# Replacements in a minibinder against a streptococcal DUF4176 protein

The target is a DUF4176 domain-containing protein from Streptococcus.

Target sequence: MNEISDLYQNSLLQLGVDEGERAILEQVGQSLISQGDAFRRLQLAIVKKESFYSYNSLLGTSVTMKFDWEQERVTLAYLGSELVLSMKDFRIWLSCTDLLLAPILPLGSLVELDRELLPEGLVSEMEKAKVPFMAMIMGRRLLSEPDDREYIDYLVSIYPYGMRLDVEPLFIPSYLISHVIQEGYSDTLDQSYVDQQYRKDYFRHRVFSVTHSIEGEDR

Starting binder sequence: MKIPKEEVERLVAEAMRRFNSGEATADEAVATLKFLRRHAEDSELRPFIKAHMFQVRYKDAMRQ

Structure prediction before any mutation:
């Protein structure tokens, strides 16, 4: 069991759930991250305020989540067990899962952006210019100020423009990425930097993704 | 007190307009955006607001 895995297990102790329920959340968190686009689809379901989300694990076991936005509760079902989380605890769990477990693309990765999630004005400009909805990762897990505790996932430059002074880059959450066209260069130096800086150091300083933020709450 | 989604979007647009026109400084724009982020009823708007804070800082830095 590696140090990140230990941090993740420890992060779940803050939730108002028992030991058996924590074990379920750990298993589901690991499964969400490892199963294709399951985590992205969950993020989108939350953004769209859908009432229901589900996916199948690699073992074929269904995981379901029912969202009660009015009562601010989530009911999660897995392996014949059912647990109820407050929306606050659910977002804390998502914040920790994203921070510690979610993949972080290498610098220079080329991605496709989900045009349905882009502002209409930007889409119109790109279509008029006949520019594809593609971008390159130029920065990762960025903070805007020294005391900032909420990162945005990526700074991207529009392909093929790059970082031209007359073209604004985009600051996006990871769920705007519909798929990865080509991963950038990554070696053990990059992997170590990601683990130390963007996972461990951020966790120690309580820095989490803005995507899952809870109003006025530390995570 | 919480600000509804439509009002947050309108106020963000106005903050950006004032910044782009020079009526507001970068610091004033970011302060307004931070207020809106704190008080937005719909927490799913927070990445949207955060992206605008970055745009303000980026444009301000490019003017230097």
């Amino acid at each position: 069991m590696n140090e990140i895995s230990d941090l993740y297990q420890n992060s779940l102790l803050q939730l108002g759930v028992d030991e058996g329920e924590r074990a379920i959340l750990e298993q589901v968190g690991q499964s969400l991250i490892s199963q294709g686009d399951a985590f992205r689809r969950l993020q989108l379901a939350i953004v769209k305020k859908e009432s229901f989300y589900s996916y199948n694990s690699l073992l074929g076991t269904s995981v379901t989540m029912k969202f009660d936005w009015e009562q601010e509760r989530v009911t999660l079902a897995y392996l014949g067990s059912e647990l109820v989380l407050s929306m606050k605890d659910f977002r804390i769990w998502l914040s920790c899962t994203d921070l510690l477990l979610a993949p972080i693309l290498p610098l220079g990765s080329l991605v496709e952006l989900d045009r349905e999630l882009l502002p209409e004005g930007l889409v119109s400009e790109m279509e008029k210019a006949k520019v594809p909805f593609m971008a390159m990762i130029m920065g990762r897990r960025l903070l805007s100020e020294p005391d900032d505790r909420e990162y945005i996932d990526y700074l991207v430059s529009i392909y093929p423009y790059g970082m031209r002074l007359d073209v604004e880059p985009l600051f996006i959450p990871s769920y705007l990425i519909s798929h990865v066209i080509q991963e950038g260069y990554s070696d053990t130096l990059d992997q170590s930097y990601v683990d130390q800086q963007y996972r461990k150091d951020y966790f120690r300083h309580r820095v989490f993704s803005v995507t899952h933020s809870i109003e006025g709450e530390d995570r | 007190m919480k600000i509804p989604k439509e009002e947050v979007e309108r106020l963000v647009a106005e903050a950006m307009r004032r910044f782009n026109s020079g009526e507001a400084t970068a610091d004033e724009a970011v302060a307004t955006l931070k207020f809106l982020r704190r008080h937005a009823e719909d927490s799913e708007l927070r990445p949207f607001i955060k992206a605008h804070m970055f745009q303000v800082r980026y444009k301000d830095a490019m003017r230097q």

All structures and outcomes described here come from computation, not from experiment.

## Round 1: E44A and R57K

Problem: In binder helix 3, E44 rests against target V47 and forms a salt bridge with target K49, while R57 grazes target E145. What do E44A and R57K do to the starting design?

Solution: The modelled interface improves, and this variant becomes the parent, the design on which further replacements are made. A44 still meets target V47, while K57 lies against target S144 and pairs with E145. That charge pair may help, but neither replacement is tested alone.

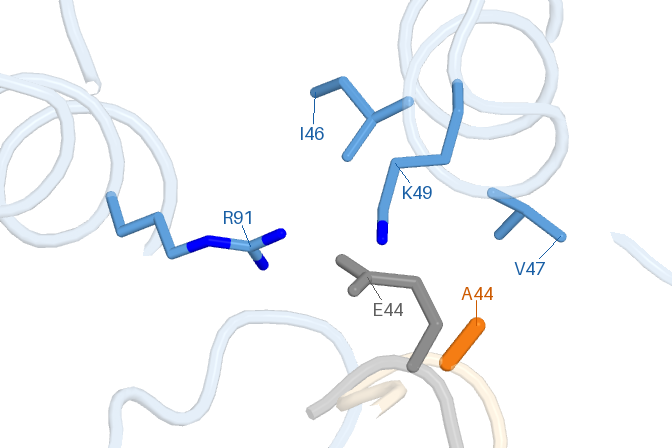
E44A near target V47 and K49, with the old side chain gray, the new one orange and target residues blue. Each close-up shows one of several predicted models, with close polar atoms joined by dashes; the text goes by what most predictions agree on, which may be fewer bonds.

## Round 2: K50E

Problem: Binder K50, in helix 3, pairs with target D148, hydrogen-bonds to the backbone of target E150 and touches V210. How does the charge reversal K50E fare?

Solution: It is predicted to be damaging, so the parent stays. The binder can no longer be placed reliably on the target. A carboxylate here would probably be repelled by target D148 and E150.

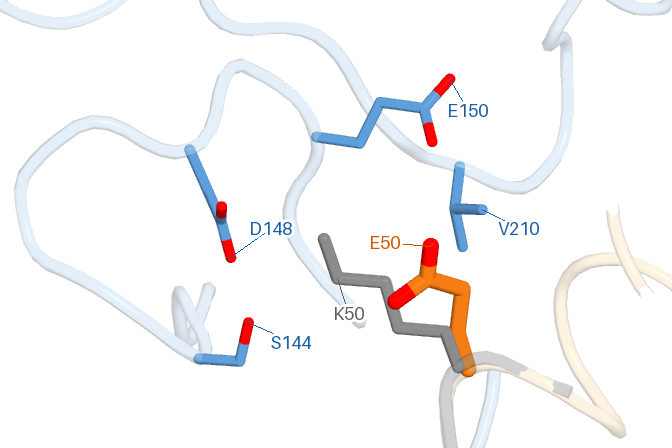
K50E with target S144, D148, E150 and V210.

## Round 3: R38N

Problem: R38, in binder helix 2, has no lasting contact with the target. Does R38N matter?

Solution: Predicted binding is improved, and N38 is carried forward. It makes no consistent contact either, although target E150 switches its salt bridge from binder R37 to R46. The effect seems indirect, and the contacts do not clearly explain it.

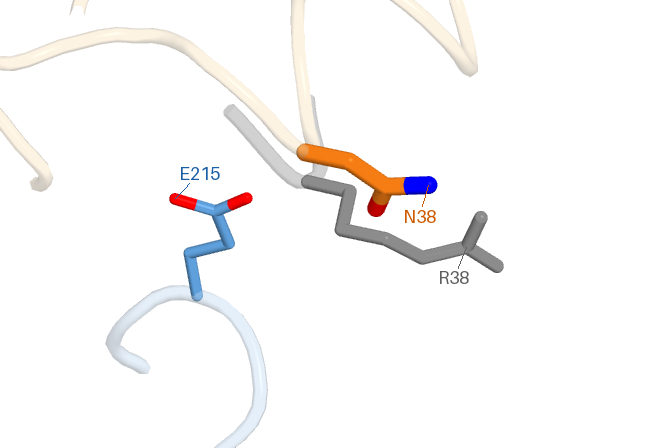
R38N with target E215.

## Round 4: H39Q and P47V

Problem: Binder H39, in helix 2, has no regular target partner, whereas P47, in helix 3, sits against target P173 and V210. What follows from H39Q with P47V?

Solution: The pair is predicted to weaken binding and is dropped. Q39 stays free and the new valine meets the same target residues, but binder R46 and K57 lose some packing. A branched side chain in place of the compact proline ring may shift helix 3, though H39Q could also contribute.

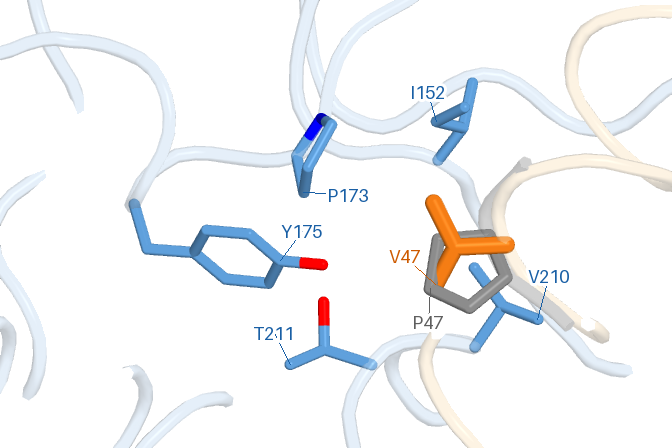
P47V among target I152, P173, Y175, V210 and T211.

## Round 5: N38R and Q55R

Problem: Binder N38 lacks a stable contact, while Q55, in helix 3, hydrogen-bonds to the backbone of target P169 and leans on F171. What is the effect of N38R and Q55R?

Solution: The modelled interface deteriorates, and the parent is retained. R38 only brushes target E215 and G216. R55 gains a salt bridge with target E168 but gives up the glutamine's contacts. That may be a poor trade, although undoing round 3 could itself account for the decline.

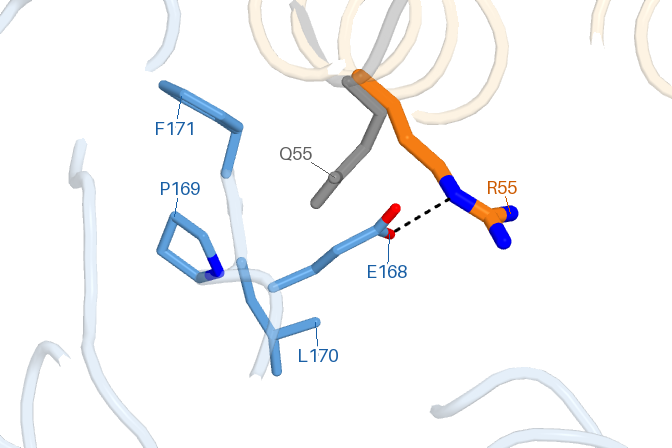
Q55R beside target E168, P169 and F171.

## Round 6: V30Y and H39Y

Problem: In binder helix 2, V30 just reaches target E145, and H39 has no settled partner. What do the tyrosines of V30Y and H39Y do?

Solution: They are predicted to be tolerated, with no clear gain, so the parent stays. Y30 hydrogen-bonds to target S144 and lies against it and E145, while Y39 remains unengaged. Binder K57 loses its packing on those same residues, so gain and loss may cancel.

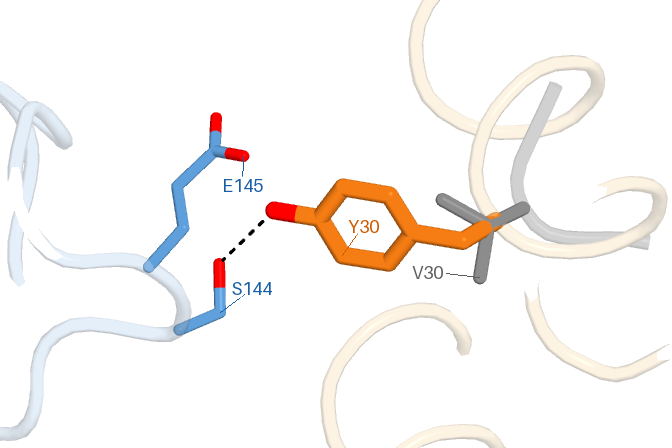
V30Y with target S144 and E145.

## Round 7: F54Q and K57R

Problem: F54, in binder helix 3, covers target L142, L143, S144, I152 and F171. Binder K57 touches target S144 and pairs with E145. How do F54Q and K57R compare with the parent?

Solution: Together they are predicted to strengthen binding, and both are kept. Q54 preserves most of the packing and hydrogen-bonds to the backbone of target L142, while R57 maintains the salt bridge. Binder K50 now meets target Y151 and I152, and binder Q55 bonds to target E168. Removing the bulky ring may let the helix settle more closely, but this round cannot separate the replacements.

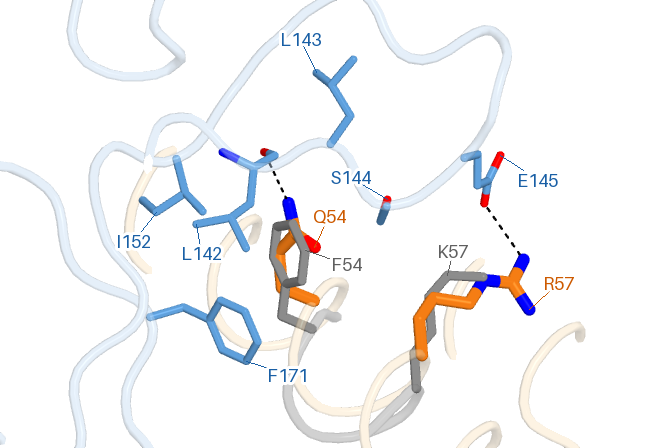
F54Q and K57R with target L142, S144, E145, I152 and F171.

## Round 8: R57E and K59E

Problem: In binder helix 3, R57 and K59 form salt bridges with target E145 and E168, respectively. What happens with R57E and K59E?

Solution: Predicted binding is reduced, and neither is adopted. Both bridges disappear: E57 scarcely reaches target S144, and E59 puts its negative charge near target E168. These acidic target loops appear to prefer positive partners.

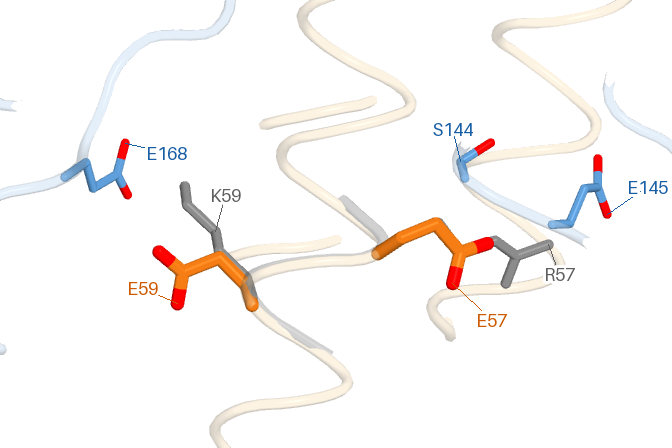
R57E and K59E with target S144, E145 and E168.

## Round 9: Q54F

Problem: Binder Q54 bonds to the backbone of target L142 and nestles among L142, S144, I152 and F171. What does restoring the ring through Q54F do on its own?

Solution: The replacement is predicted to be damaging, so Q54 remains. F54 regains target L143 but cannot make the hydrogen bond, and the contacts that binder K50 and Q55 gained in round 7 vanish. Glutamine is thus favored over phenylalanine in this parent, perhaps for its shape or its polar tip.

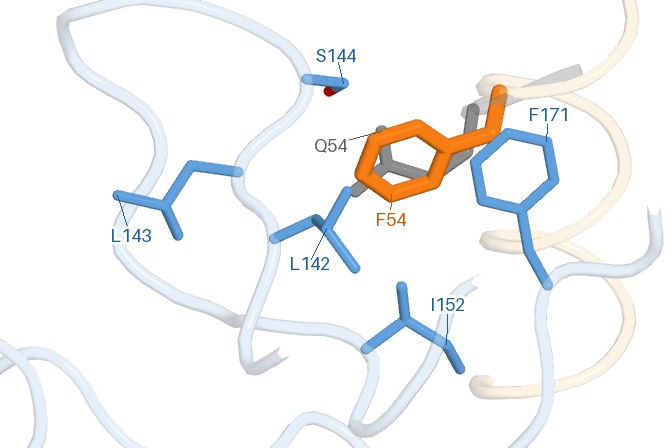
Q54F among target L142, L143, S144, I152 and F171.

## Round 10: R37A and R46K

Problem: Binder R37, in helix 2, has only glancing contact with target E150. Binder R46, in helix 3, pairs with that glutamate and both touches and hydrogen-bonds to target S213. What comes of R37A with R46K?

Solution: The modelled interface deteriorates sharply, and the parent stands. K46 holds on to target S213, but neither it nor A37 pairs with E150. The links from binder D42 to target K49 and from binder S43 to target R91 also go. Removing both arginines that can bridge to target E150 is a plausible cause.

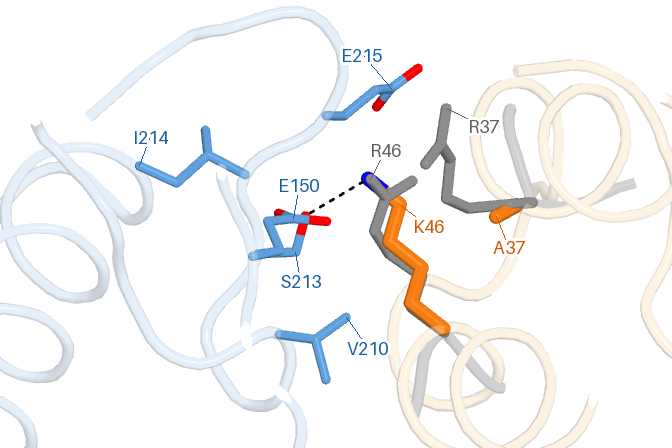
R46K and R37A with target E150, S213 and E215.

## Round 11: Q54L

Problem: The amide of binder Q54 bonds to the backbone of target L142 within a largely hydrophobic patch. How does the nonpolar replacement Q54L fare?

Solution: Predicted binding is essentially unchanged, and the parent keeps Q54. Leucine touches the same target residues without the hydrogen bond. Taken with round 9, this suggests that moderate size matters more here than polarity.

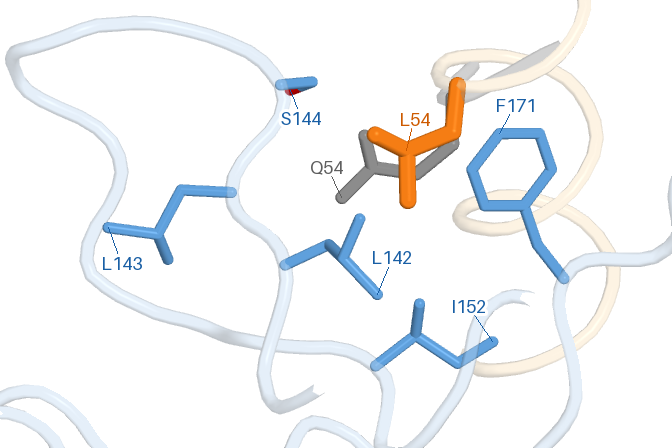
Q54L with target L142, L143, S144, I152 and F171.

## Round 12: A44I and P47I

Problem: Binder A44 contacts target V47, and binder P47 rests on target P173 and V210. What do the larger side chains of A44I and P47I bring?

Solution: They are predicted to weaken binding and are set aside. I44 still meets target V47, while I47 keeps target P173 but trades V210 for Y175 and T211. Binder D42, S43 and R46 lose polar links to the target, suggesting that bulk at one or both positions displaces the start of helix 3.

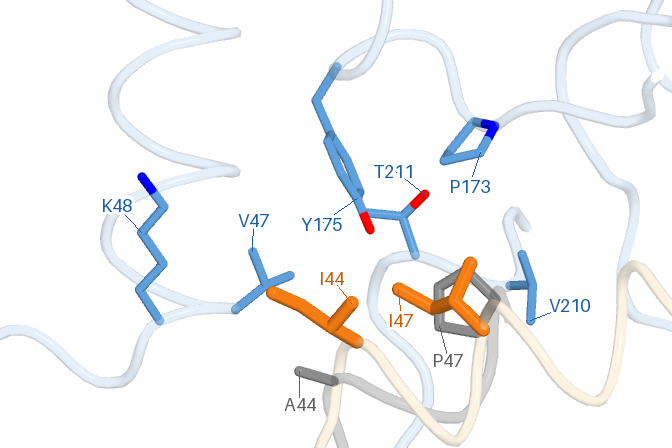
P47I and A44I with target V47, P173, Y175, V210 and T211.

## Round 13: R37K and S43H

Problem: Binder R37 skims target E150, and S43, early in binder helix 3, hydrogen-bonds to target R91. What results from R37K and S43H?

Solution: The combination is predicted to be advantageous and becomes the parent. K37 bridges to target E150 and E215. H43 keeps the bond to target R91, lies against R91 and H212, and bonds to the S213 backbone. Binder F48 also reaches target L176. These additions apparently outweigh salt bridges lost by binder K2, K34 and R46, though each replacement's share is unknown.

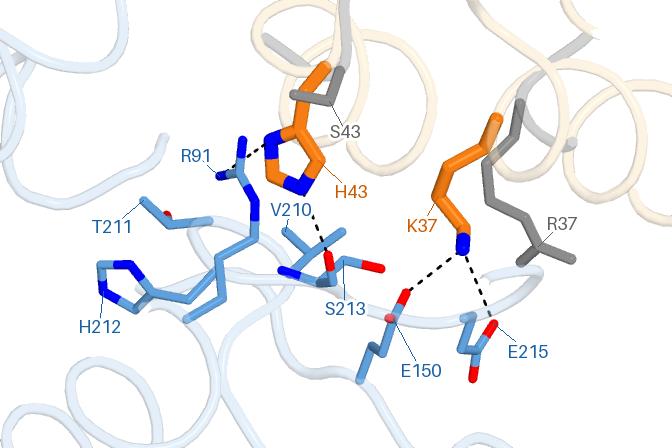
S43H and R37K with target R91, E150, H212, S213 and E215.

## Round 14: P47M and Q55S

Problem: Binder P47 lies on target P173 and V210. Binder Q55 bonds to target E168 and the P169 backbone and touches F171. How does the design respond to P47M and Q55S?

Solution: Predicted binding is greatly reduced, so the parent is retained. M47 extends to target I152 and T211 as well, while the short S55 loses the hydrogen bonds and hardly reaches target E168 or F171. Crowding at binder position 47, lost anchoring at 55, or both could be responsible.

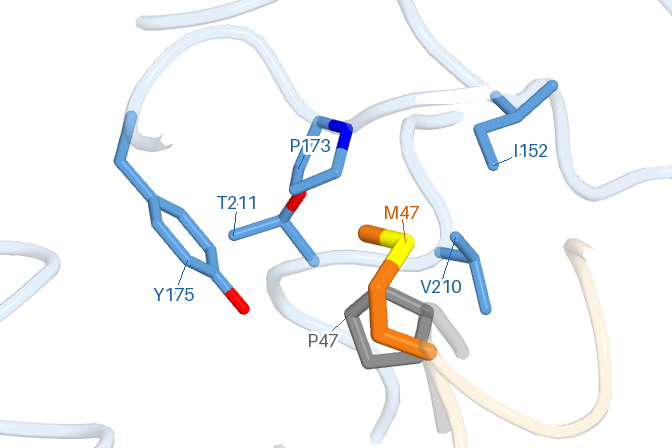
P47M among target I152, P173, Y175, V210 and T211.

## Round 15: P47M

Problem: With binder Q55 left in place, what does P47M alone do to the proline's fit against target P173 and V210?

Solution: It is predicted to be severely damaging and is not kept. No dependable bound arrangement emerges, so contacts cannot explain the result. Methionine is sufficient for a large decline, and the valine and isoleucine variants also fit the idea that this spot suits proline's compact, rigid ring.

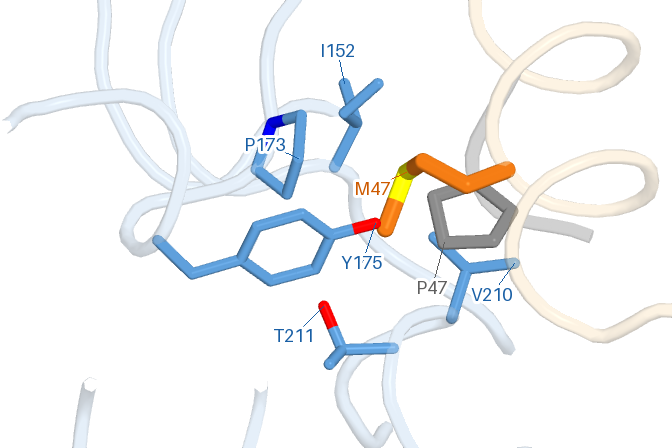
P47M with target I152, P173, Y175, V210 and T211.

## What this target wants from a binder

The best variant in the series comes from round 13, with a confidently modelled interface and predicted binding far better than the start's. It carries R37K, R38N, S43H, E44A and F54Q, while position 57 is back to arginine.

Final binder sequence: MKIPKEEVERLVAEAMRRFNSGEATADEAVATLKFLKNHAEDHALRPFIKAHMQQVRYKDAMRQ

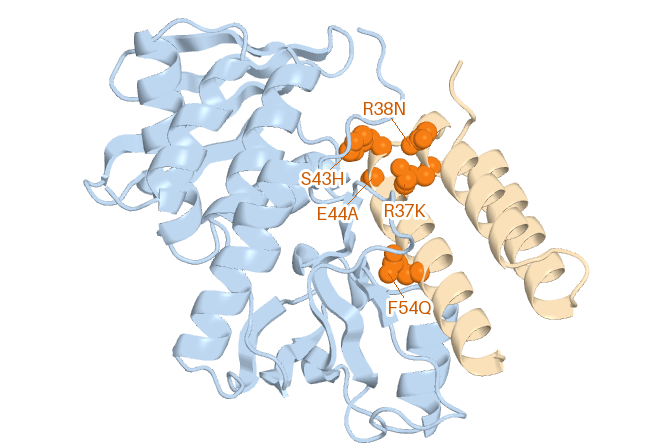
The final complex, with the target pale blue, the binder pale orange and side chains that differ from the start as orange spheres.

The predictions favor an interface carried by binder helix 3, with positive side chains facing the target's acidic residues. Binder K50, R57 and K59 pair with target D148, E145 and E168, respectively, and binder K37 reaches from helix 2 to target E150 and E215. At the start of helix 3, the favored design has histidine at 43 against target R91 and H212, alanine at 44 against target V47, and arginine at 46 along target S213.

Against the target's hydrophobic residues, the models favor fit over bulk: proline at binder position 47, glutamine or leucine at 54, and probably glutamine at 55, which reaches the target backbone. Asparagine is preferred to arginine at binder position 38, for unclear reasons.

The predictions argue against acidic residues at binder position 50 or at 57 and 59 together, phenylalanine at 54, larger side chains at 47 (especially methionine), and combining R37A with R46K, which leaves target E150 without a charged partner.